Interviewer: The target is an RNA polymerase I specific initiation factor from Agaricomycetidae, possibly just one domain: MMLRNQDDREHILQELIIQLIQSERHREALDELELYLPTFPYQNNPILHIYAGLISLYLAQPSAPNDAFNAALLRDAQFHFEHAQSVDPDNVVAQGFLNRIPALFNTQQTRQANEPDSEEEDINSMVLDDNPKRKRVRT

The starting design is an 86-residue minibinder: MSEEEEVEFVKRRLREIIKKLKESGDPEAQRWANILEILLEAMPPDDPAVQEAVKKLAKAPDMDPPEILAALMALISVQARRRRRQ

The two are predicted to dock like this:
């Protein structure tokens, strides 16, 4: 198929992501989205950001009941829904998820289970910080 | 069926599907049920795209979680494109 404009490229990626989800290849779908979303013409496509948010949120959920959500993936989901809303302010899907995500973080904050999942700070912070640090609380 | 009756049918059917997924004992189904529950709250049940998704779910009572998510993602694409086209 000949790509004539940015809408065609965006639509093709949308279809690829749907096909990957149908094949239960969720991590691959998210990896493809993260590869392309920072680049033209994809970066301001609210549909693709909603897809990334949904998959990030799906992957963020714990395997066991009452375990905490993965904080890094929750932040990723929140970022994507916020970006989608900034491009498409009346997007009810992005709004609905943004309304629910803070409660999911509150469960994470109460448990404080995954501060190491902030790997950028965690890697460097292990050199700088001691036990019971603000870095634990902030992740 | 009137629009009001169709809205009530759609809402009841989606909640039944969510309940079945949560009760299945399958962690993957439970994870999809949580996503579907939030999406249901975010999308008005009288939206034509929501109604179409529910009709697809009703026709395939044993639809796998990936198919459910894929249908919802397609629904999201249609709704967003209608709004962007204006």
């Amino acid at each position: 198929m000949m790509l004539r404009n940015q809408d065609d490229r965006e639509h093709i990626l949308q279809e690829l992501i749907i096909q990957l989800i149908q094949s239960e290849r969720h991590r691959e779908a998210l990896d493809e989205l993260e590869l392309y979303l920072p680049t033209f013409p994809y970066q301001n496509n609210p549909i693709l950001h909603i897809y990334a948010g949904l998959i990030s949120l799906y992957l963020a959920q714990p395997s066991a009941p009452n375990d905490a959500f993965n904080a890094a993936l929750l932040r990723d989901a929140q970022f994507h829904f916020e970006h989608a809303q900034s491009v498409d302010p009346d997007n009810v899907v992005a709004q609905g998820f943004l309304n629910r995500i803070p409660a999911l973080f509150n469960t994470q904050q109460t448990r404080q289970a995954n501060e190491p999942d902030s790997e950028e700070e965690d890697i460097n912070s292990m050199v700088l910080d001691d036990n019971p640090k603000r870095k634990r609380v902030r992740t | 069926m009137s629009e009001e009756e169709e809205v009530e049918f759609v809402k009841r059917r989606l909640r039944e599907i969510i309940k079945k997924l949560k009760e299945s004992g399958d962690p993957e189904a439970q994870r999809w049920a949580n996503i579907l529950e939030i999406l249901l709250e975010a999308m008005p049940p009288d939206d034509p795209a929501v109604q179409e998704a529910v009709k697809k779910l009703a026709k395939a009572p044993d639809m796998d979680p990936p198919e459910i998510l894929a249908a919802l993602m397609a629904l999201i694409s249609v709704q967003a494109r209608r709004r962007r086209r204006q």

Where do they meet?

Designer: The binder's helices 2 and 4 cover a largely hydrophobic, helical patch including the target's I21, Y51, L54, Y58 and F97, bordered by polar residues such as E24, Q61 and R100. Every structure and binding effect here is a computed estimate, not a measurement.

Interviewer: The binder's A42, in helix 2, grazes the target's V92, V93 and G96. How does A42V look for binding?

Designer: Unremarkable, with predicted binding about unchanged. Valine rests against G96, but the binder's I76 loses the target's I50, so the changes may cancel. Alanine stays.

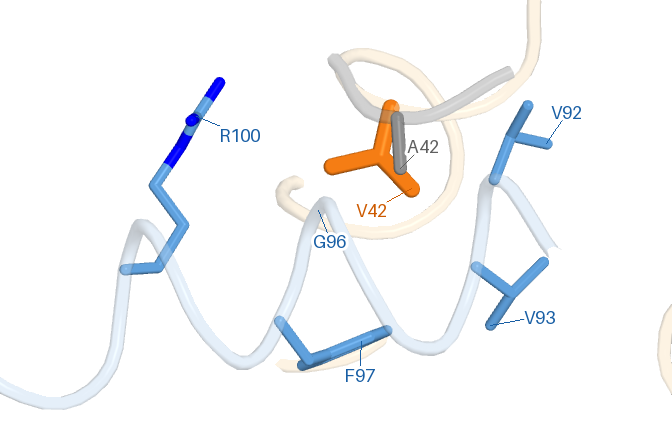
A42V near the target's V92, V93 and G96, with the old side chain gray, the new one orange and target residues blue. These views use one predicted model apiece and draw its polar contacts as dashes; only those that persist from model to model count as bonds in the text.

Interviewer: Nearby, I38 lies against the target's F97 and R100. What's the predicted effect of I38Q?

Designer: Negative. Glutamine keeps F97 but loses R100. A polar amide probably suits the aromatic ring and arginine's hydrocarbon stem less well than isoleucine does.

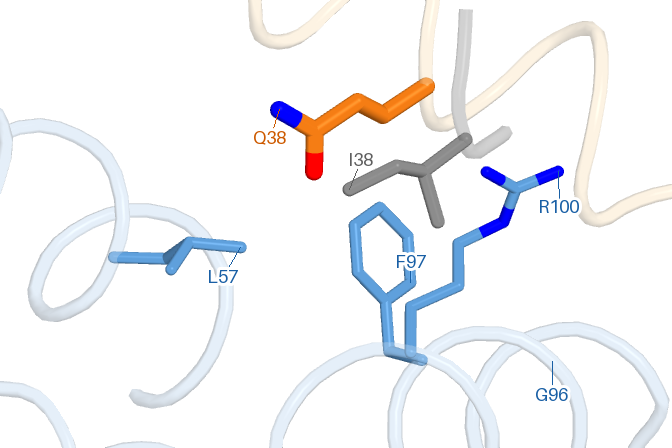
I38Q with the target's F97 and R100.

Interviewer: N34, also in helix 2, hydrogen-bonds to the target's Q61. Does N34D improve recognition?

Designer: No, predicted recognition worsens. Aspartate only brushes Q61, and the bond is gone. Asparagine can donate a hydrogen bond where aspartate cannot, which may explain it.

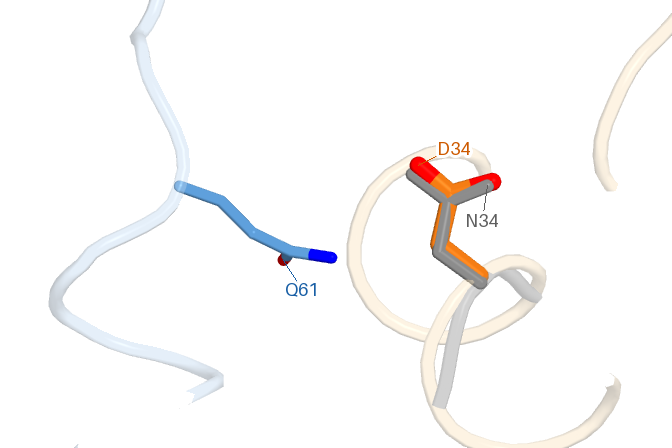
N34D with the target's Q61.

Interviewer: E28, in the same helix, sits close to the target's E24, another negative charge. Would E28V strengthen the grip?

Designer: Yes, it is predicted to strengthen binding, and this variant becomes the working design. Valine nestles against E24, presumably relieving the repulsion. The binder's W32 also gains a hydrogen bond to the target's H26, though contacts with Q22 loosen.

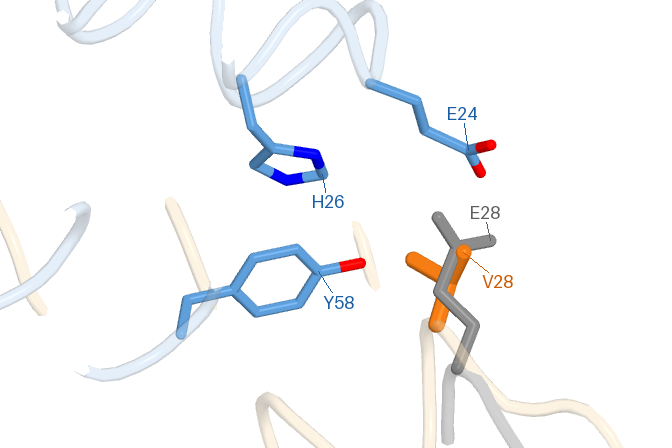
E28V with the target's E24, H26 and Y58.

Interviewer: In helix 4, L72 makes slight contact with the target's L54. Evaluate L72Q: better binder, worse binder, or equivalent?

Designer: Worse, by prediction. Glutamine finds no lasting partner on the target. So faint a lost contact explains little; leucine may also support the binder's own fold.

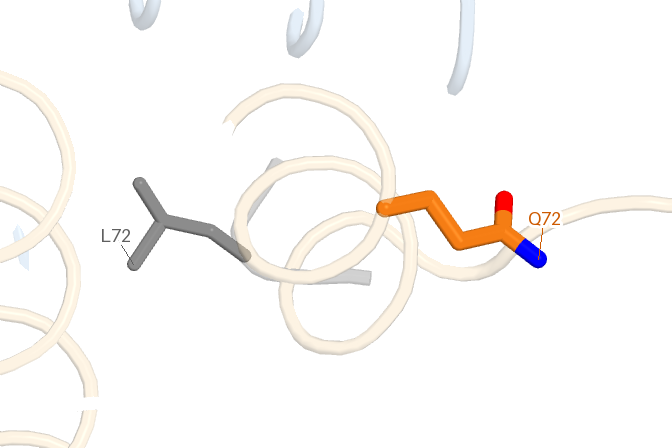
L72Q, with the old binder laid onto the new pose and no target residue near enough to draw.

Interviewer: Further along, S77 skims the target's I47 and Y51. How does S77K look?

Designer: Poor; modelled binding deteriorates. Lysine holds no consistent contact with the target. A long, charged side chain may fit badly where the surfaces approach closely.

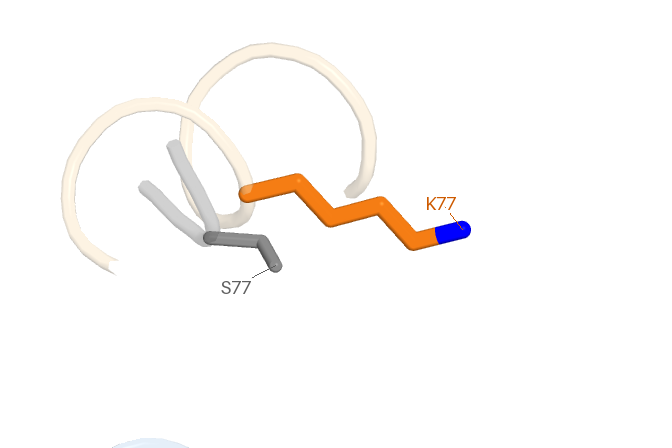
S77K, with the old binder laid onto the new pose and no target residue near enough to draw.

Interviewer: In the working design, A42 just reaches the target's V92. What's the expected effect of A42K?

Designer: Negative. Lysine lies against G96 and R100, and the binder repositions. Valine was tolerated here, so lysine's length, or its charge beside R100, is the likely problem.

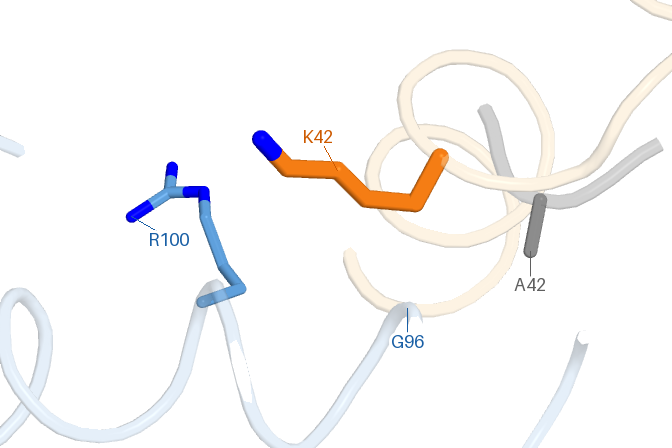
A42K with the target's G96 and R100, the old binder laid onto the new pose.

Interviewer: Its neighbor E41 forms a salt bridge with the target's R100. Does E41Y confer improved recognition?

Designer: No, computed recognition worsens. Tyrosine hardly meets R100, and the binder settles differently. The ring apparently cannot substitute for the charge pairing.

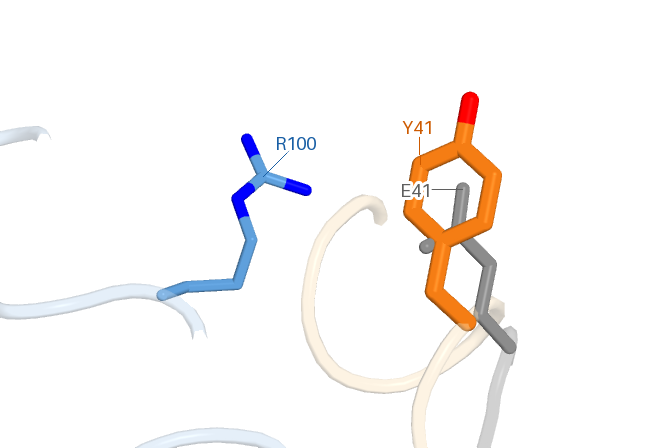
E41Y with the target's R100.

Interviewer: L69, in helix 4, rests on the target's I21. Would L69Y tighten the hold?

Designer: No, predicted binding stays roughly where it was. Tyrosine only grazes I21 and E24, suggesting that this position tolerates a looser fit. Leucine stays.

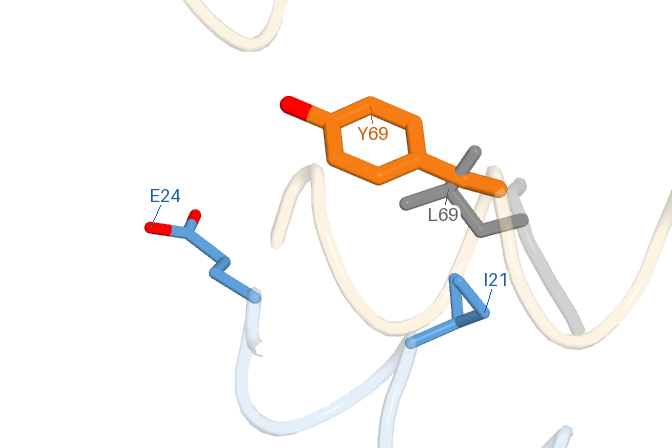
L69Y with the target's I21 and E24.

Interviewer: W32, in helix 2, contacts the target's I21, H26 and Y58, with that hydrogen bond to H26. Is W32L better, worse or equivalent?

Designer: A far better binder in the prediction, and now the working design. Leucine itself merely brushes Y58, but the binder shifts: its P66 meets the target's Q22 and E24, and its E67 meets Q22, while V28 leaves E24. The bulky tryptophan may have prevented a better overall seating, despite its own contacts.

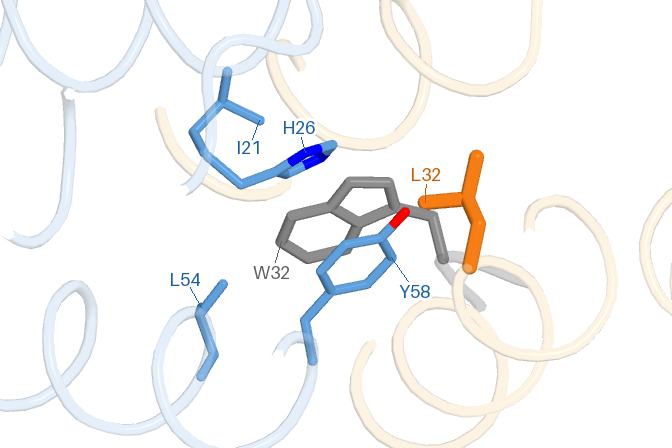
W32L with the target's I21, H26, L54 and Y58.

Interviewer: M73, in helix 4, sits among the target's I18, I21, Y51 and L54. How does M73F look?

Designer: Very poor; predicted binding deteriorates sharply. Phenylalanine keeps those neighbors and adds I17 and I55, but the binder's E67 loses Q22 and its I76 loses V93. A rigid ring may push the helix out of place where flexible methionine adapts.

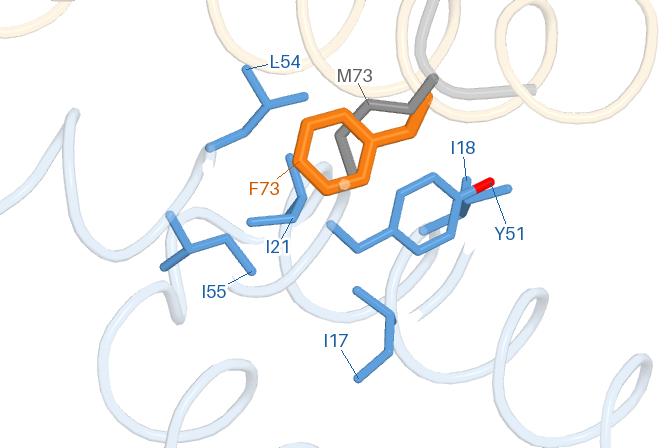
M73F with the target's I17, I18, I21, Y51, L54 and I55.

Interviewer: S77 now hydrogen-bonds to the target's Q14 and rests against I47. What's the modelled effect of S77W?

Designer: Strongly negative. Tryptophan spreads across the target from E10 and H11 to L48 and Y51, but the Q14 bond disappears and the binder's M73 loses L54. Its bulk probably disturbs the neighboring hydrophobic fit.

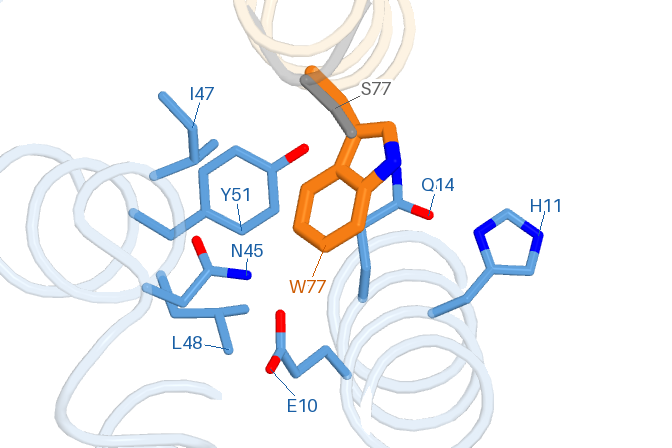
S77W with the target's H11, Q14, I47, L48 and Y51.

Interviewer: A70, in the same helix, lies against the target's Q22. Does A70R improve recognition?

Designer: No, predicted recognition is much worse. Arginine reaches I18 and hydrogen-bonds to Q22, yet the binder's E67 loses Q22 and S77 trades its bond to Q14 for one to Y51. Accommodating arginine seems to cost more than it returns.

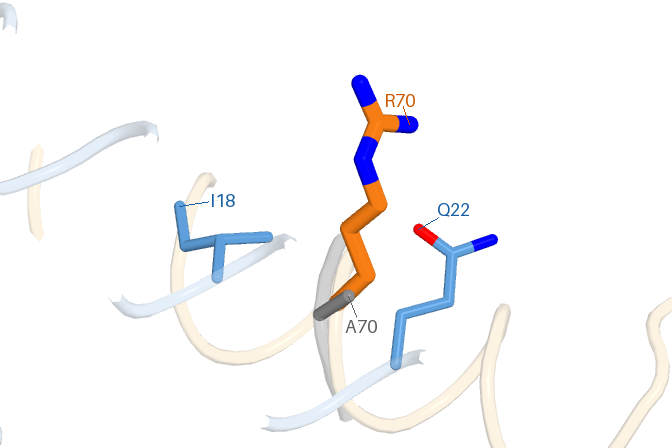
A70R with the target's I18 and Q22.

Interviewer: With L32 in place and S77 bonded to the target's Q14, would S77K strengthen the grip?

Designer: No, the computed grip weakens greatly. Lysine touches Q14 and forms a salt bridge with E15, but the Q14 hydrogen bond goes, and M73 again loses L54. Both lysine variants and the tryptophan suggest this position needs something small.

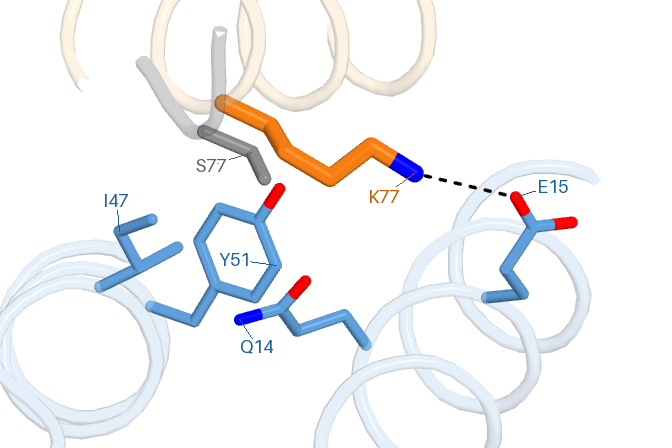
S77K with the target's Q14, E15, I47 and Y51.

Interviewer: I38 still lies against the target's F97 and R100. Evaluate I38E.

Designer: A far worse binder by prediction, with no reliable placement on the target, so its contacts are uncertain. Glutamate could in principle pair with R100, but this and the glutamine result suggest the position needs hydrophobic character.

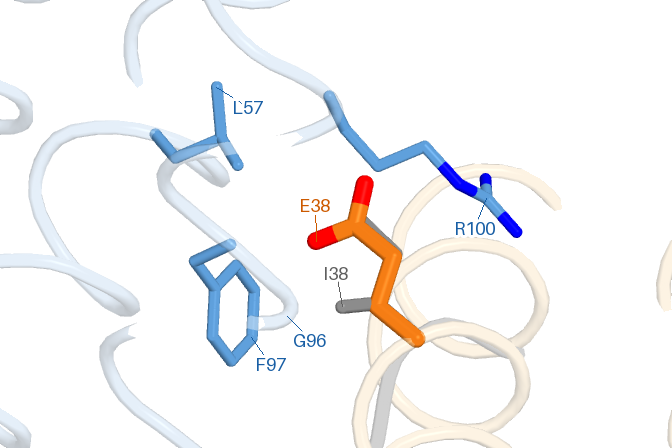
I38E with the target's F97 and R100, the variant laid onto the earlier design's pose.

Interviewer: I35, one helical turn away, contacts the target's L57, Y58 and F97. How does I35L look?

Designer: Very poor; expected binding falls steeply. Leucine keeps L57 and F97 but loses Y58, which the binder's L69 now touches, and E67 leaves Q22. The two side chains are isomers, so the position of the branch probably matters.

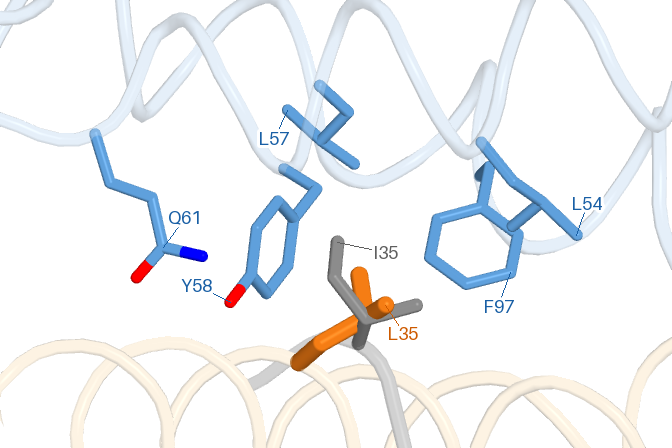
I35L with the target's L57, Y58 and F97.

Interviewer: Which design comes out best overall?

Designer: The one carrying E28V and W32L, with a confidently modelled interface and far better predicted binding than the start: MSEEEEVEFVKRRLREIIKKLKESGDPVAQRLANILEILLEAMPPDDPAVQEAVKKLAKAPDMDPPEILAALMALISVQARRRRRQ

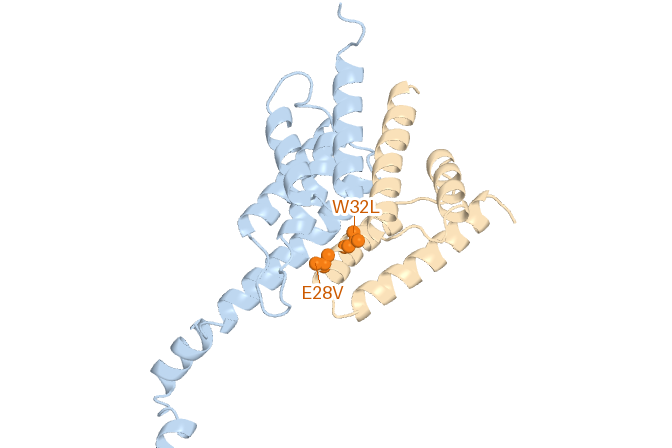
The final complex, target pale blue and binder pale orange, with side chains that differ from the start as orange spheres.

Interviewer: So what does this target want from a binder?

Designer: The predictions favor a closely fitted hydrophobic center. That means isoleucine at binder position 35 against the target's L57, Y58 and F97, isoleucine at 38 against F97 and R100, and flexible methionine at 73 among I18, I21, Y51 and L54, with leucine kept at 72. Around it, they favor the binder's N34 bonding to Q61, E41 pairing with R100, and small residues at 70 and 77, facing Q22 and Q14. Neutral valine suits 28, and leucine suits 32 better than tryptophan. Position 42 tolerates valine, and 69 tyrosine.

They argue against an acid near the target's E24, lysine near its R100, polar replacements at 38 or 72, and extra bulk at 70, 73 or 77. On this surface, a side chain that touches more of the target often lowers predicted binding, apparently by unsettling its neighbors.